The target is an ankyrin repeat domain protein from unclassified viruses, and the chain shown may be one domain of it. Ankyrin repeats are stacked helical units that often serve as surfaces for binding other proteins.

Target sequence: MSAVQAIDAKKPLTTWDCTLAAEKGDLDQLRRLIDQGCPHNESASCQAAWRGDLATLQYLQAQGCAWTESTSAFAVAGNHFEALKWLVSQGCPIGMTTLNEVMAQNNTEMTLWVRNRIRSALQ

The binder is a nanobody, a single antibody domain that reaches its target mainly through three loops, CDR1, CDR2 and CDR3. Residues are numbered sequentially along each chain.

Starting binder sequence: QVQLQESGGGLVQPGGSLRLSCAASGRTSSNVNMSWFRQAPGKEREFVATALGVAGITFYADSVQGRFTVSRDNAKNTVYLQMNSLKPEDTAVYYCAITELLPNGNVTDYWGQGTQVTVSS

The site on the target is mostly helical. W50 and R51 lie near its middle, with E23, K24 and Q47 close by. W16 sits on one side, and F74, A77 and E101 form another part of the surface. Greasy, polar and charged patches are therefore mixed together.

In the starting model, the binder's N31 and N33 (CDR1) hydrogen-bond to the target, N31 to W50 and the backbone of A77, N33 to E23 and Q47. F59 (CDR2) packs on W16 and its neighbors. In CDR3, L101 and V107 pack around W50 and R51, while D109 forms a salt bridge with K24. All structures and outcomes here are computed by a structure prediction model, not measured in a lab.

### E100N in CDR3

The binder's E100 sits at the edge of the interface. What happens if E100N swaps its negative charge for a neutral amide?

Predicted affinity decreases sharply, so E100 stays. The original side chain only grazes the target's W50, and the variant has no reliably modelled position on the target. The contacts don't explain so large a drop.

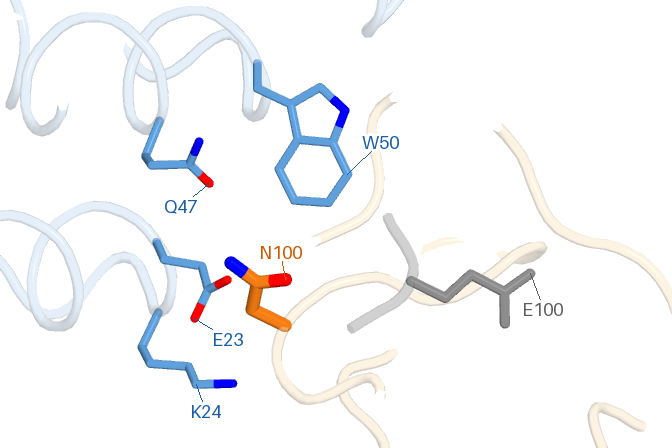
Close-up of E100N laid onto the earlier design's pose, with the old side chain gray, the new one orange and target residues E23, K24, Q47 and W50 blue. Only one of the repeated predictions is pictured each time, with dashes for its possible hydrogen bonds; the text counts only contacts that most of the models share.

### G53F, F59R, E100Q and V107A

Here CDR2 receives G53F and F59R, while CDR3 receives E100Q and V107A. Can the interface take a new aromatic, a new positive charge and two smaller changes together?

This variant is a far poorer predicted binder, and none of its mutations is kept. F59 had packed on the target's T15, W16, T19 and S43, and V107 on K24, W50 and R51. One likely problem is that F59R puts a charge where an aromatic ring was packing, but the mutations came together and no single one can be blamed.

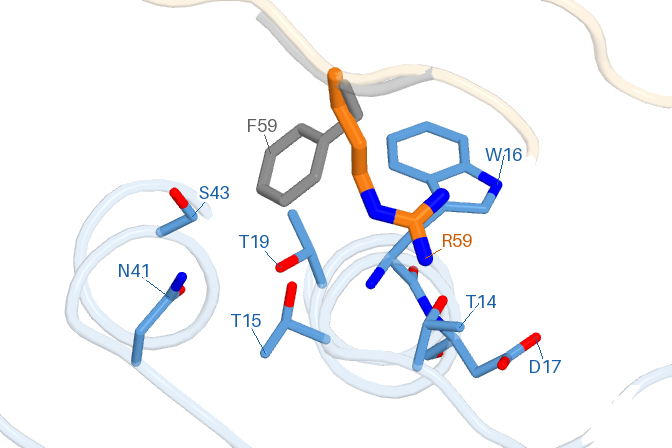
Close-up of F59R laid onto the earlier design's pose, with target residues T14, T15, W16, D17, T19, N41 and S43.

### N31Q in CDR1

N31 and glutamine carry the same amide group, but glutamine is longer. Does N31Q preserve what N31 does?

The variant is a poorer predicted binder, and N31 remains. The hydrogen bonds to W50 and to the backbone of A77 disappear, leaving only slight contact with W50, A77 and G78. The binder also shifts: F37 now packs on W16, but T50 and F59 lose that tryptophan. The added length probably misplaces the amide in this setting.

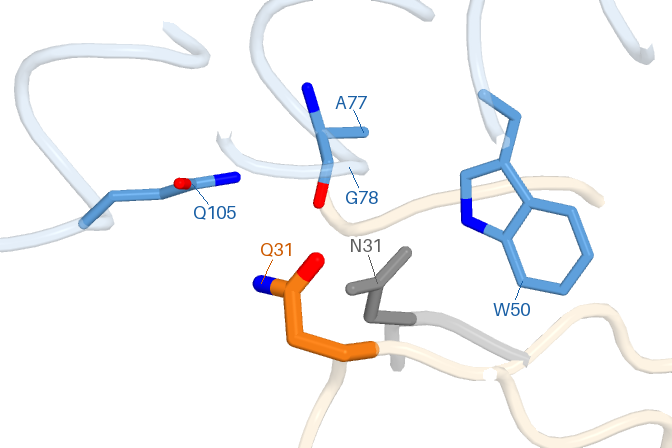
Close-up of N31Q, with target residues W50, A77, G78 and Q105.

### V107Y in CDR3

V107 packs on the target's K24, W50 and R51. Would the larger, aromatic side chain of V107Y cover more of that surface?

Predicted affinity decreases, and the best design so far keeps V107. Y107 packs on K24 alone, and nearby T99 loses its packing on E23. New contacts from CDR2, including backbone hydrogen bonds from V54 and A55 to E101, don't make up for this. Tyrosine is probably too bulky to fit as valine does.

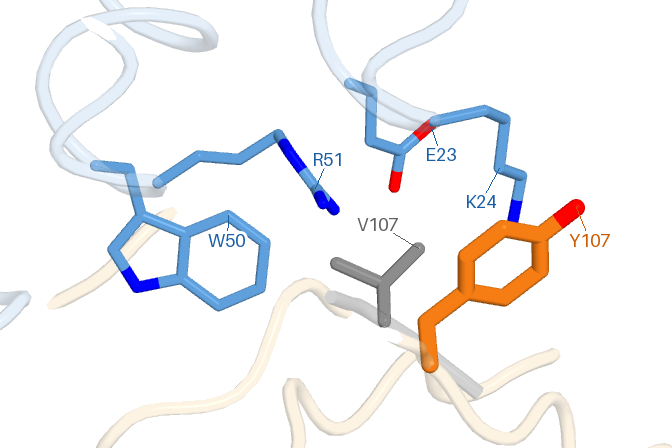
Close-up of V107Y, with target residues E23, K24, W50 and R51.

### N31L in CDR1

Back at position 31, N31L replaces a polar side chain with a greasy one of similar size. Is packing enough here?

It is a poorer predicted binder, so N31 stays. L31 still packs on A77, but both hydrogen bonds are gone, and leucine's side chain cannot form replacements. That loss is the likely reason for the decline.

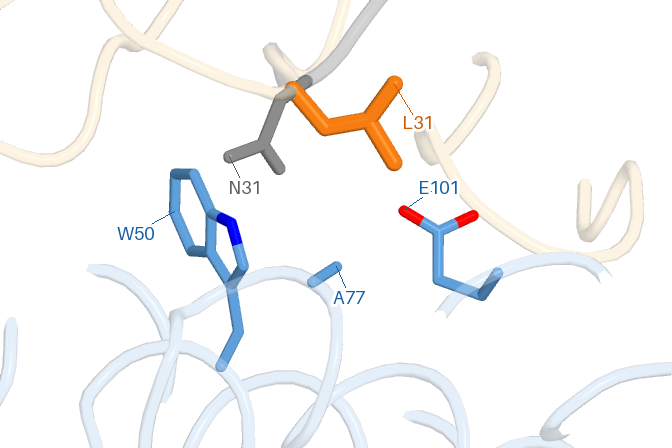
Close-up of N31L, with target residues W50, A77 and E101.

### N31F, N33I, I57L and L101P

This variant makes CDR1 greasier with N31F and N33I, changes the shape of a CDR2 side chain with I57L, and places a proline in CDR3 with L101P. How does the interface respond?

Predicted affinity falls a long way, and the design is left unchanged. N31 and N33 had supplied hydrogen bonds, while L101 had packed on W50, R51 and G78. Losing polar groups from CDR1 may hurt, but the model finds no dependable pose and the four effects can't be separated.

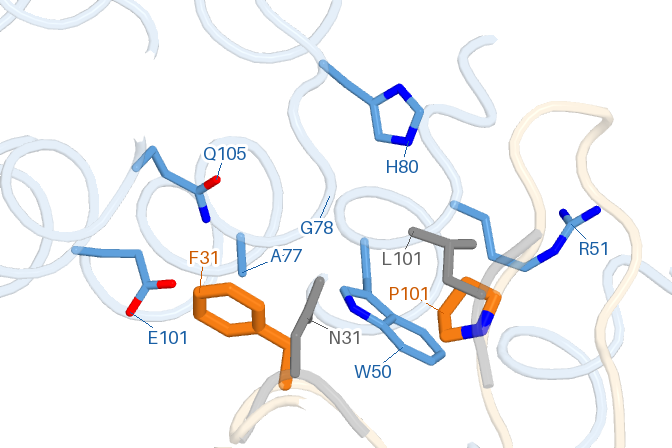
Close-up of N31F and L101P laid onto the earlier design's pose, with target residues W50, R51, A77, G78, H80, E101 and Q105.

### N33P, I57P and N106D

Two prolines, N33P and I57P, enter CDR1 and CDR2, while N106D adds a negative charge to CDR3. Can the loops absorb them?

The variant is a much poorer predicted binder, and all three mutations are dropped. N33 had bonded to E23 and Q47, and N106 to R51. Proline is rigid and has no polar side chain, so N33P likely costs those bonds, though the other changes may matter as much.

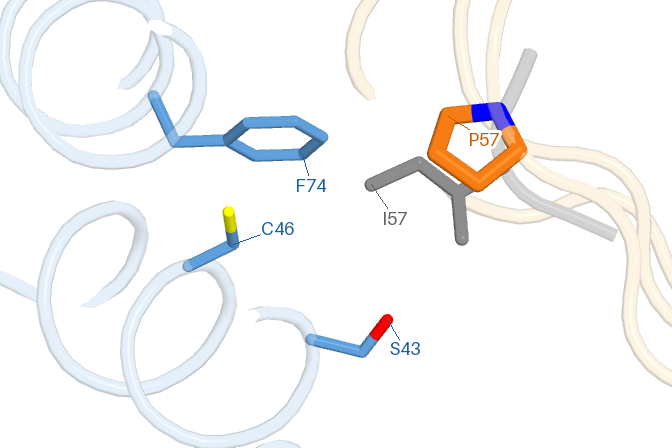
Close-up of I57P laid onto the earlier design's pose, with target residues S43, C46 and F74.

### L101M in CDR3

L101 packs on the target's W50, R51 and G78. Will L101M, also greasy but more flexible, do the same work?

Predicted affinity drops greatly, and L101 is retained. M101 still packs on W50 and R51 but loses G78; farther away, A55 loses F74 and F59 loses T19. Methionine's flexibility may make it a less exact fit, although these modest losses don't fully account for the size of the fall.

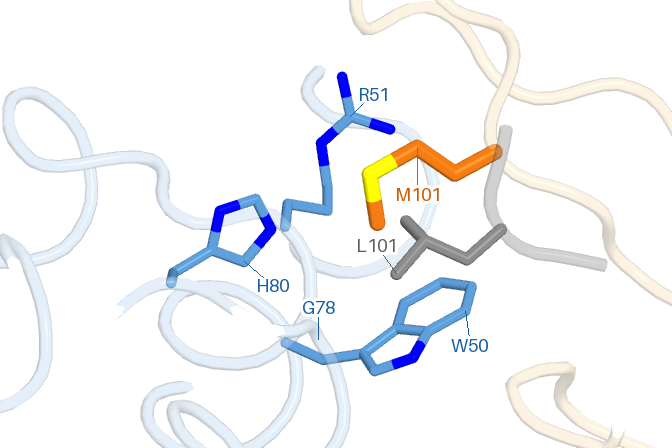
Close-up of L101M, with target residues W50, R51, G78 and H80.

### V54K, I57Y and V107E

V54K and I57Y alter CDR2, and V107E alters CDR3. Do two new charges and a new aromatic ring suit this surface?

This is a far poorer predicted binder, so the earlier residues stay. V54 and I57 make only slight contacts in the best design so far, whereas V107 packs firmly on K24, W50 and R51. Placing a charge at that packed position is a plausible cause, but the combination leaves it unproven.

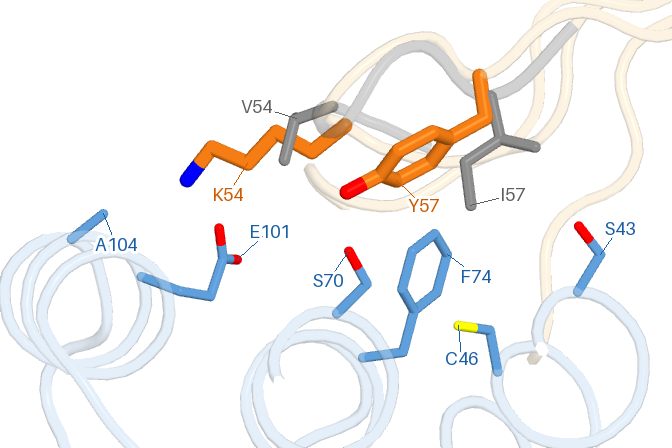
Close-up of I57Y and V54K laid onto the earlier design's pose, with target residues S43, C46, S70, F74, E101 and A104.

### L52I, G53I and D109L

L52I reshapes a greasy CDR2 side chain, G53I adds bulk beside it, and D109L removes a negative charge from CDR3. Is extra greasiness useful?

The prediction worsens markedly, and nothing is carried forward. D109 had formed a salt bridge with the target's K24, which leucine cannot replace. That may contribute, but the share of each mutation is unknown.

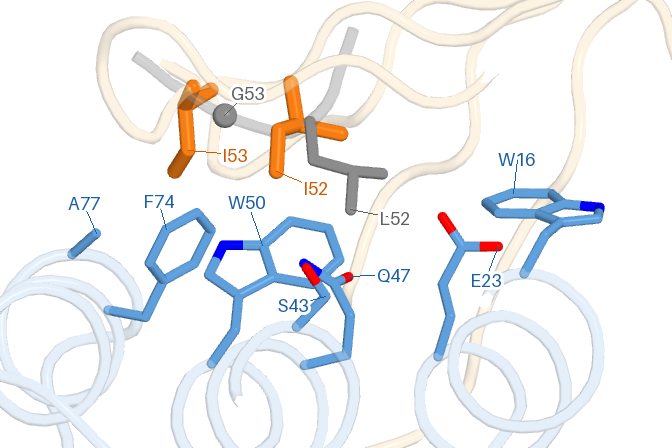
Close-up of L52I and G53I laid onto the earlier design's pose, with target residues W16, E23, S43, Q47, W50, F74 and A77.

### N33Q in CDR1

N33 bonds to E23 and Q47 and packs on W50. What does the longer amide of N33Q do?

Predicted affinity increases, and Q33 joins the best design so far. Q33 keeps its hydrogen bond to Q47 and its packing on W50 but gives up E23. The binder shifts, so that F37 packs on W16, L52 on A77, and V54's backbone bonds to E101. T50 and F59 lose W16 in exchange. The longer side chain probably allows this new placement while keeping its polar contact.

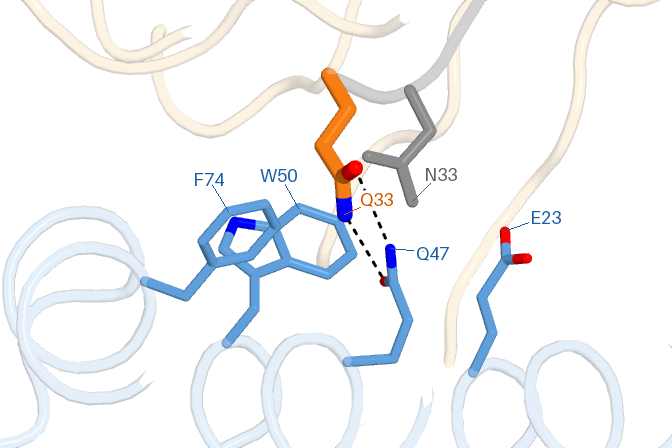
Close-up of N33Q, with target residues E23, Q47, W50 and F74.

### V32S, L52T, L102R and D109T

On the Q33 background, V32S and L52T make two positions more polar, L102R adds a positive charge, and D109T removes a negative one. What is the net effect?

Predicted affinity is essentially unchanged, so the best design so far stands. T52 packs only on F74, where L52 also reached W50 and A77. T109 loses the salt bridge with K24 but also removes a negative charge near E23, so gains and losses may cancel. Neither V32 nor L102 has much contact with the target.

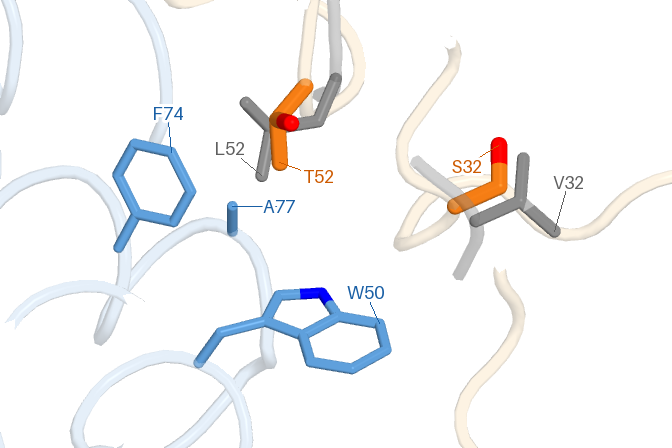
Close-up of L52T and V32S, with target residues W50, F74 and A77.

### N31M, V54R, A55W and L101A

N31M, V54R and A55W enlarge side chains in CDR1 and CDR2, while L101A shrinks one in CDR3. Can bulk in one place offset a gap in another?

The variant is a far poorer predicted binder and is set aside. L101 had packed on W50 and R51, and alanine is too small to cover the same area. That is one probable cost among several, since N31's hydrogen bond to W50 is also at stake.

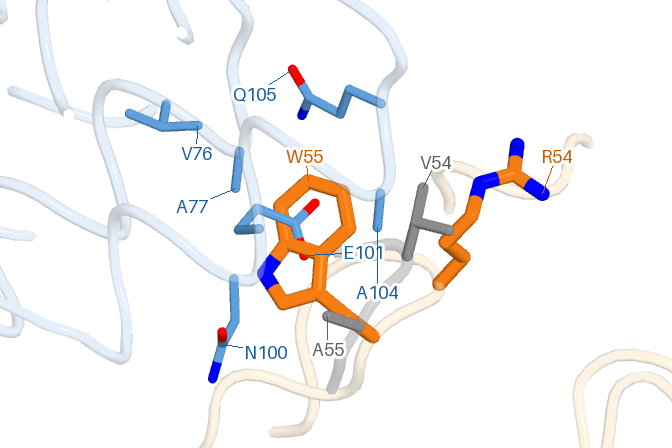
Close-up of A55W and V54R laid onto the earlier design's pose, with target residues V76, A77, N100, E101, A104 and Q105.

### G53N, T99K, L101M and V107K

G53N changes CDR2, and T99K, L101M and V107K change CDR3. Two lysines now face a region containing the target's E23. Do they help?

Predicted affinity decreases steeply, and none of the four is kept. Both K99 and K107 do form salt bridges with E23, and M101 packs on W50, R51 and G78. Yet N31 loses its bond to W50, and V107's packing on K24 is gone. The new charge pairs probably don't repay what is lost elsewhere.

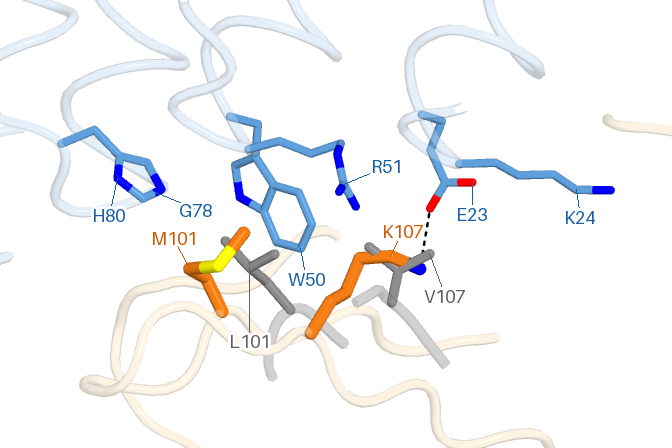
Close-up of L101M and V107K, with target residues E23, K24, W50, R51, G78 and H80.

### N31Q, F59M and E100N

N31Q and E100N return, now alongside Q33 and joined by F59M in CDR2. Does the changed background matter?

This variant is a better predicted binder, and all three mutations are carried forward. Q31 bonds to W50 through its backbone instead of its side chain. M59 packs on S43 and F74, giving up E42 and S70, while N100 touches W50 as lightly as E100 did. Flexible methionine may suit the shifted pose, but the gain belongs to the group.

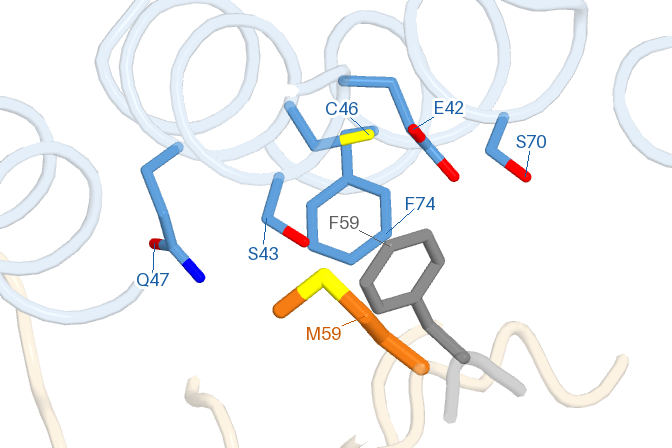
Close-up of F59M, with target residues E42, S43, C46, Q47, S70 and F74.

### I57T in CDR2

I57 now packs on the target's A73, F74 and E101. Is I57T, smaller and more polar, a useful trade?

It is a poorer predicted binder, so I57 remains. T57 gains a hydrogen bond to E101 and still packs on A73 and F74. The reduced greasy surface probably costs more than the new bond returns.

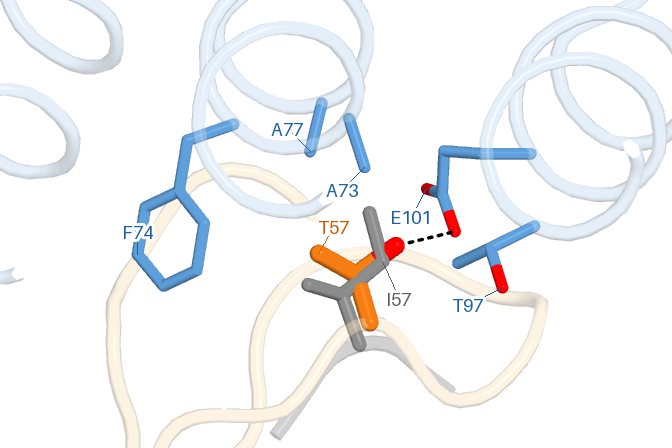
Close-up of I57T, with target residues A73, F74, A77, T97 and E101.

### T28I, V32S, L52V and P103R

T28I and V32S alter CDR1, L52V trims a CDR2 side chain, and P103R adds a positive charge to CDR3. Only position 52 has steady target contact. What changes?

The prediction improves, and all four mutations enter the best design so far. V52 keeps its packing on F74 and A77 but releases W50. Nearby, V54 gains packing on Q105 and M59 on C46, while A55 loses N100. The smaller valine may let its neighbors settle closer, though the other three mutations could also contribute.

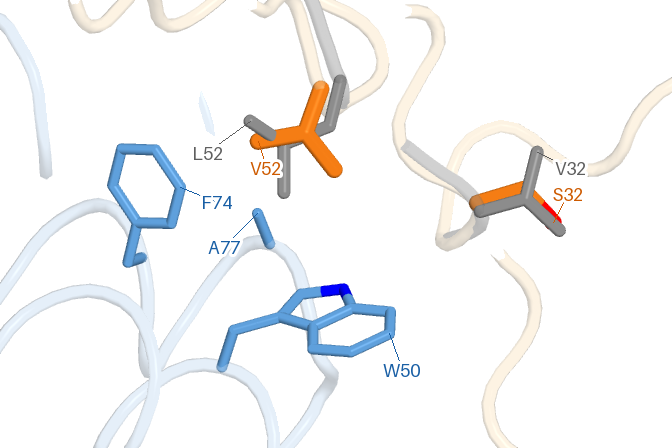
Close-up of L52V and V32S, with target residues W50, F74 and A77.

### G53D, G56S, M59E and L101I

G53D, G56S and M59E bring polarity and charge to CDR2, while L101I changes the shape of a greasy CDR3 side chain. Does this surface accept them?

Predicted affinity drops heavily, and the variant is rejected. M59 had packed on S43, C46, Q47 and F74, where a charged glutamate is likely a poor substitute. L101 had packed on W50 and R51, so its replacement may matter too.

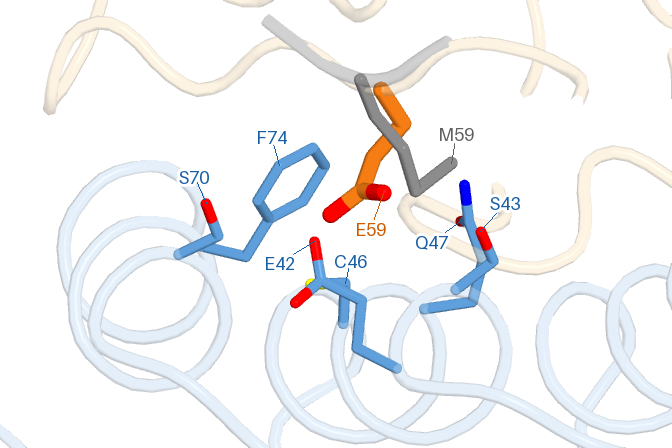
Close-up of M59E laid onto the earlier design's pose, with target residues E42, S43, C46, Q47, S70 and F74.

### The design that comes out best

The best design overall is the variant that added T28I, V32S, L52V and P103R to the earlier N33Q, N31Q, F59M and E100N. It is a far better predicted binder than the starting design, with a confidently modelled interface.

Final binder sequence: QVQLQESGGGLVQPGGSLRLSCAASGRISSQSQMSWFRQAPGKEREFVATAVGVAGITMYADSVQGRFTVSRDNAKNTVYLQMNSLKPEDTAVYYCAITNLLRNGNVTDYWGQGTQVTVSS

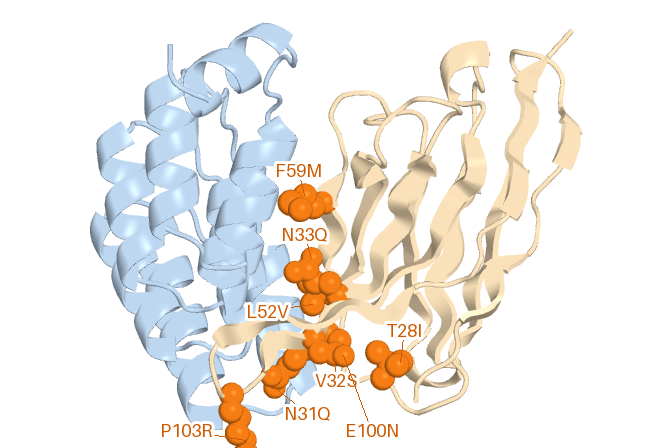
The whole final complex, with the target pale blue, the binder pale orange, and side chains that differ from the start shown as orange spheres.

### What this target wants from a binder

The predictions favor a greasy CDR3 anchor at L101, against the target's W50 and R51. Methionine does much worse there alone, and proline, alanine and isoleucine appear only in groups that fail. V107 also looks worth keeping: tyrosine is worse alone, and alanine, glutamate and lysine all occur in failing groups.

In CDR1, position 33 favors a long amide that reaches Q47 and packs on W50. Position 31 depends on its surroundings: glutamine is worse in the starting design but belongs to a winning group once Q33 is present. Leucine is worse there alone. E100N shows a similar reversal, so a mutation that fails once may merit another try on a new background.

In CDR2, the predictions favor medium-sized, greasy side chains facing F74 and its neighbors: V52, I57 and M59. Threonine at 57 is worse, and charges at 59 appear only in failing groups. G53 is best left alone, since every replacement tried there came in a failing group, though never by itself.

Avoid assuming that a new salt bridge or hydrogen bond will pay for lost packing. The case for D109 is less settled: its loss accompanies a large decline in one group and almost no change in another.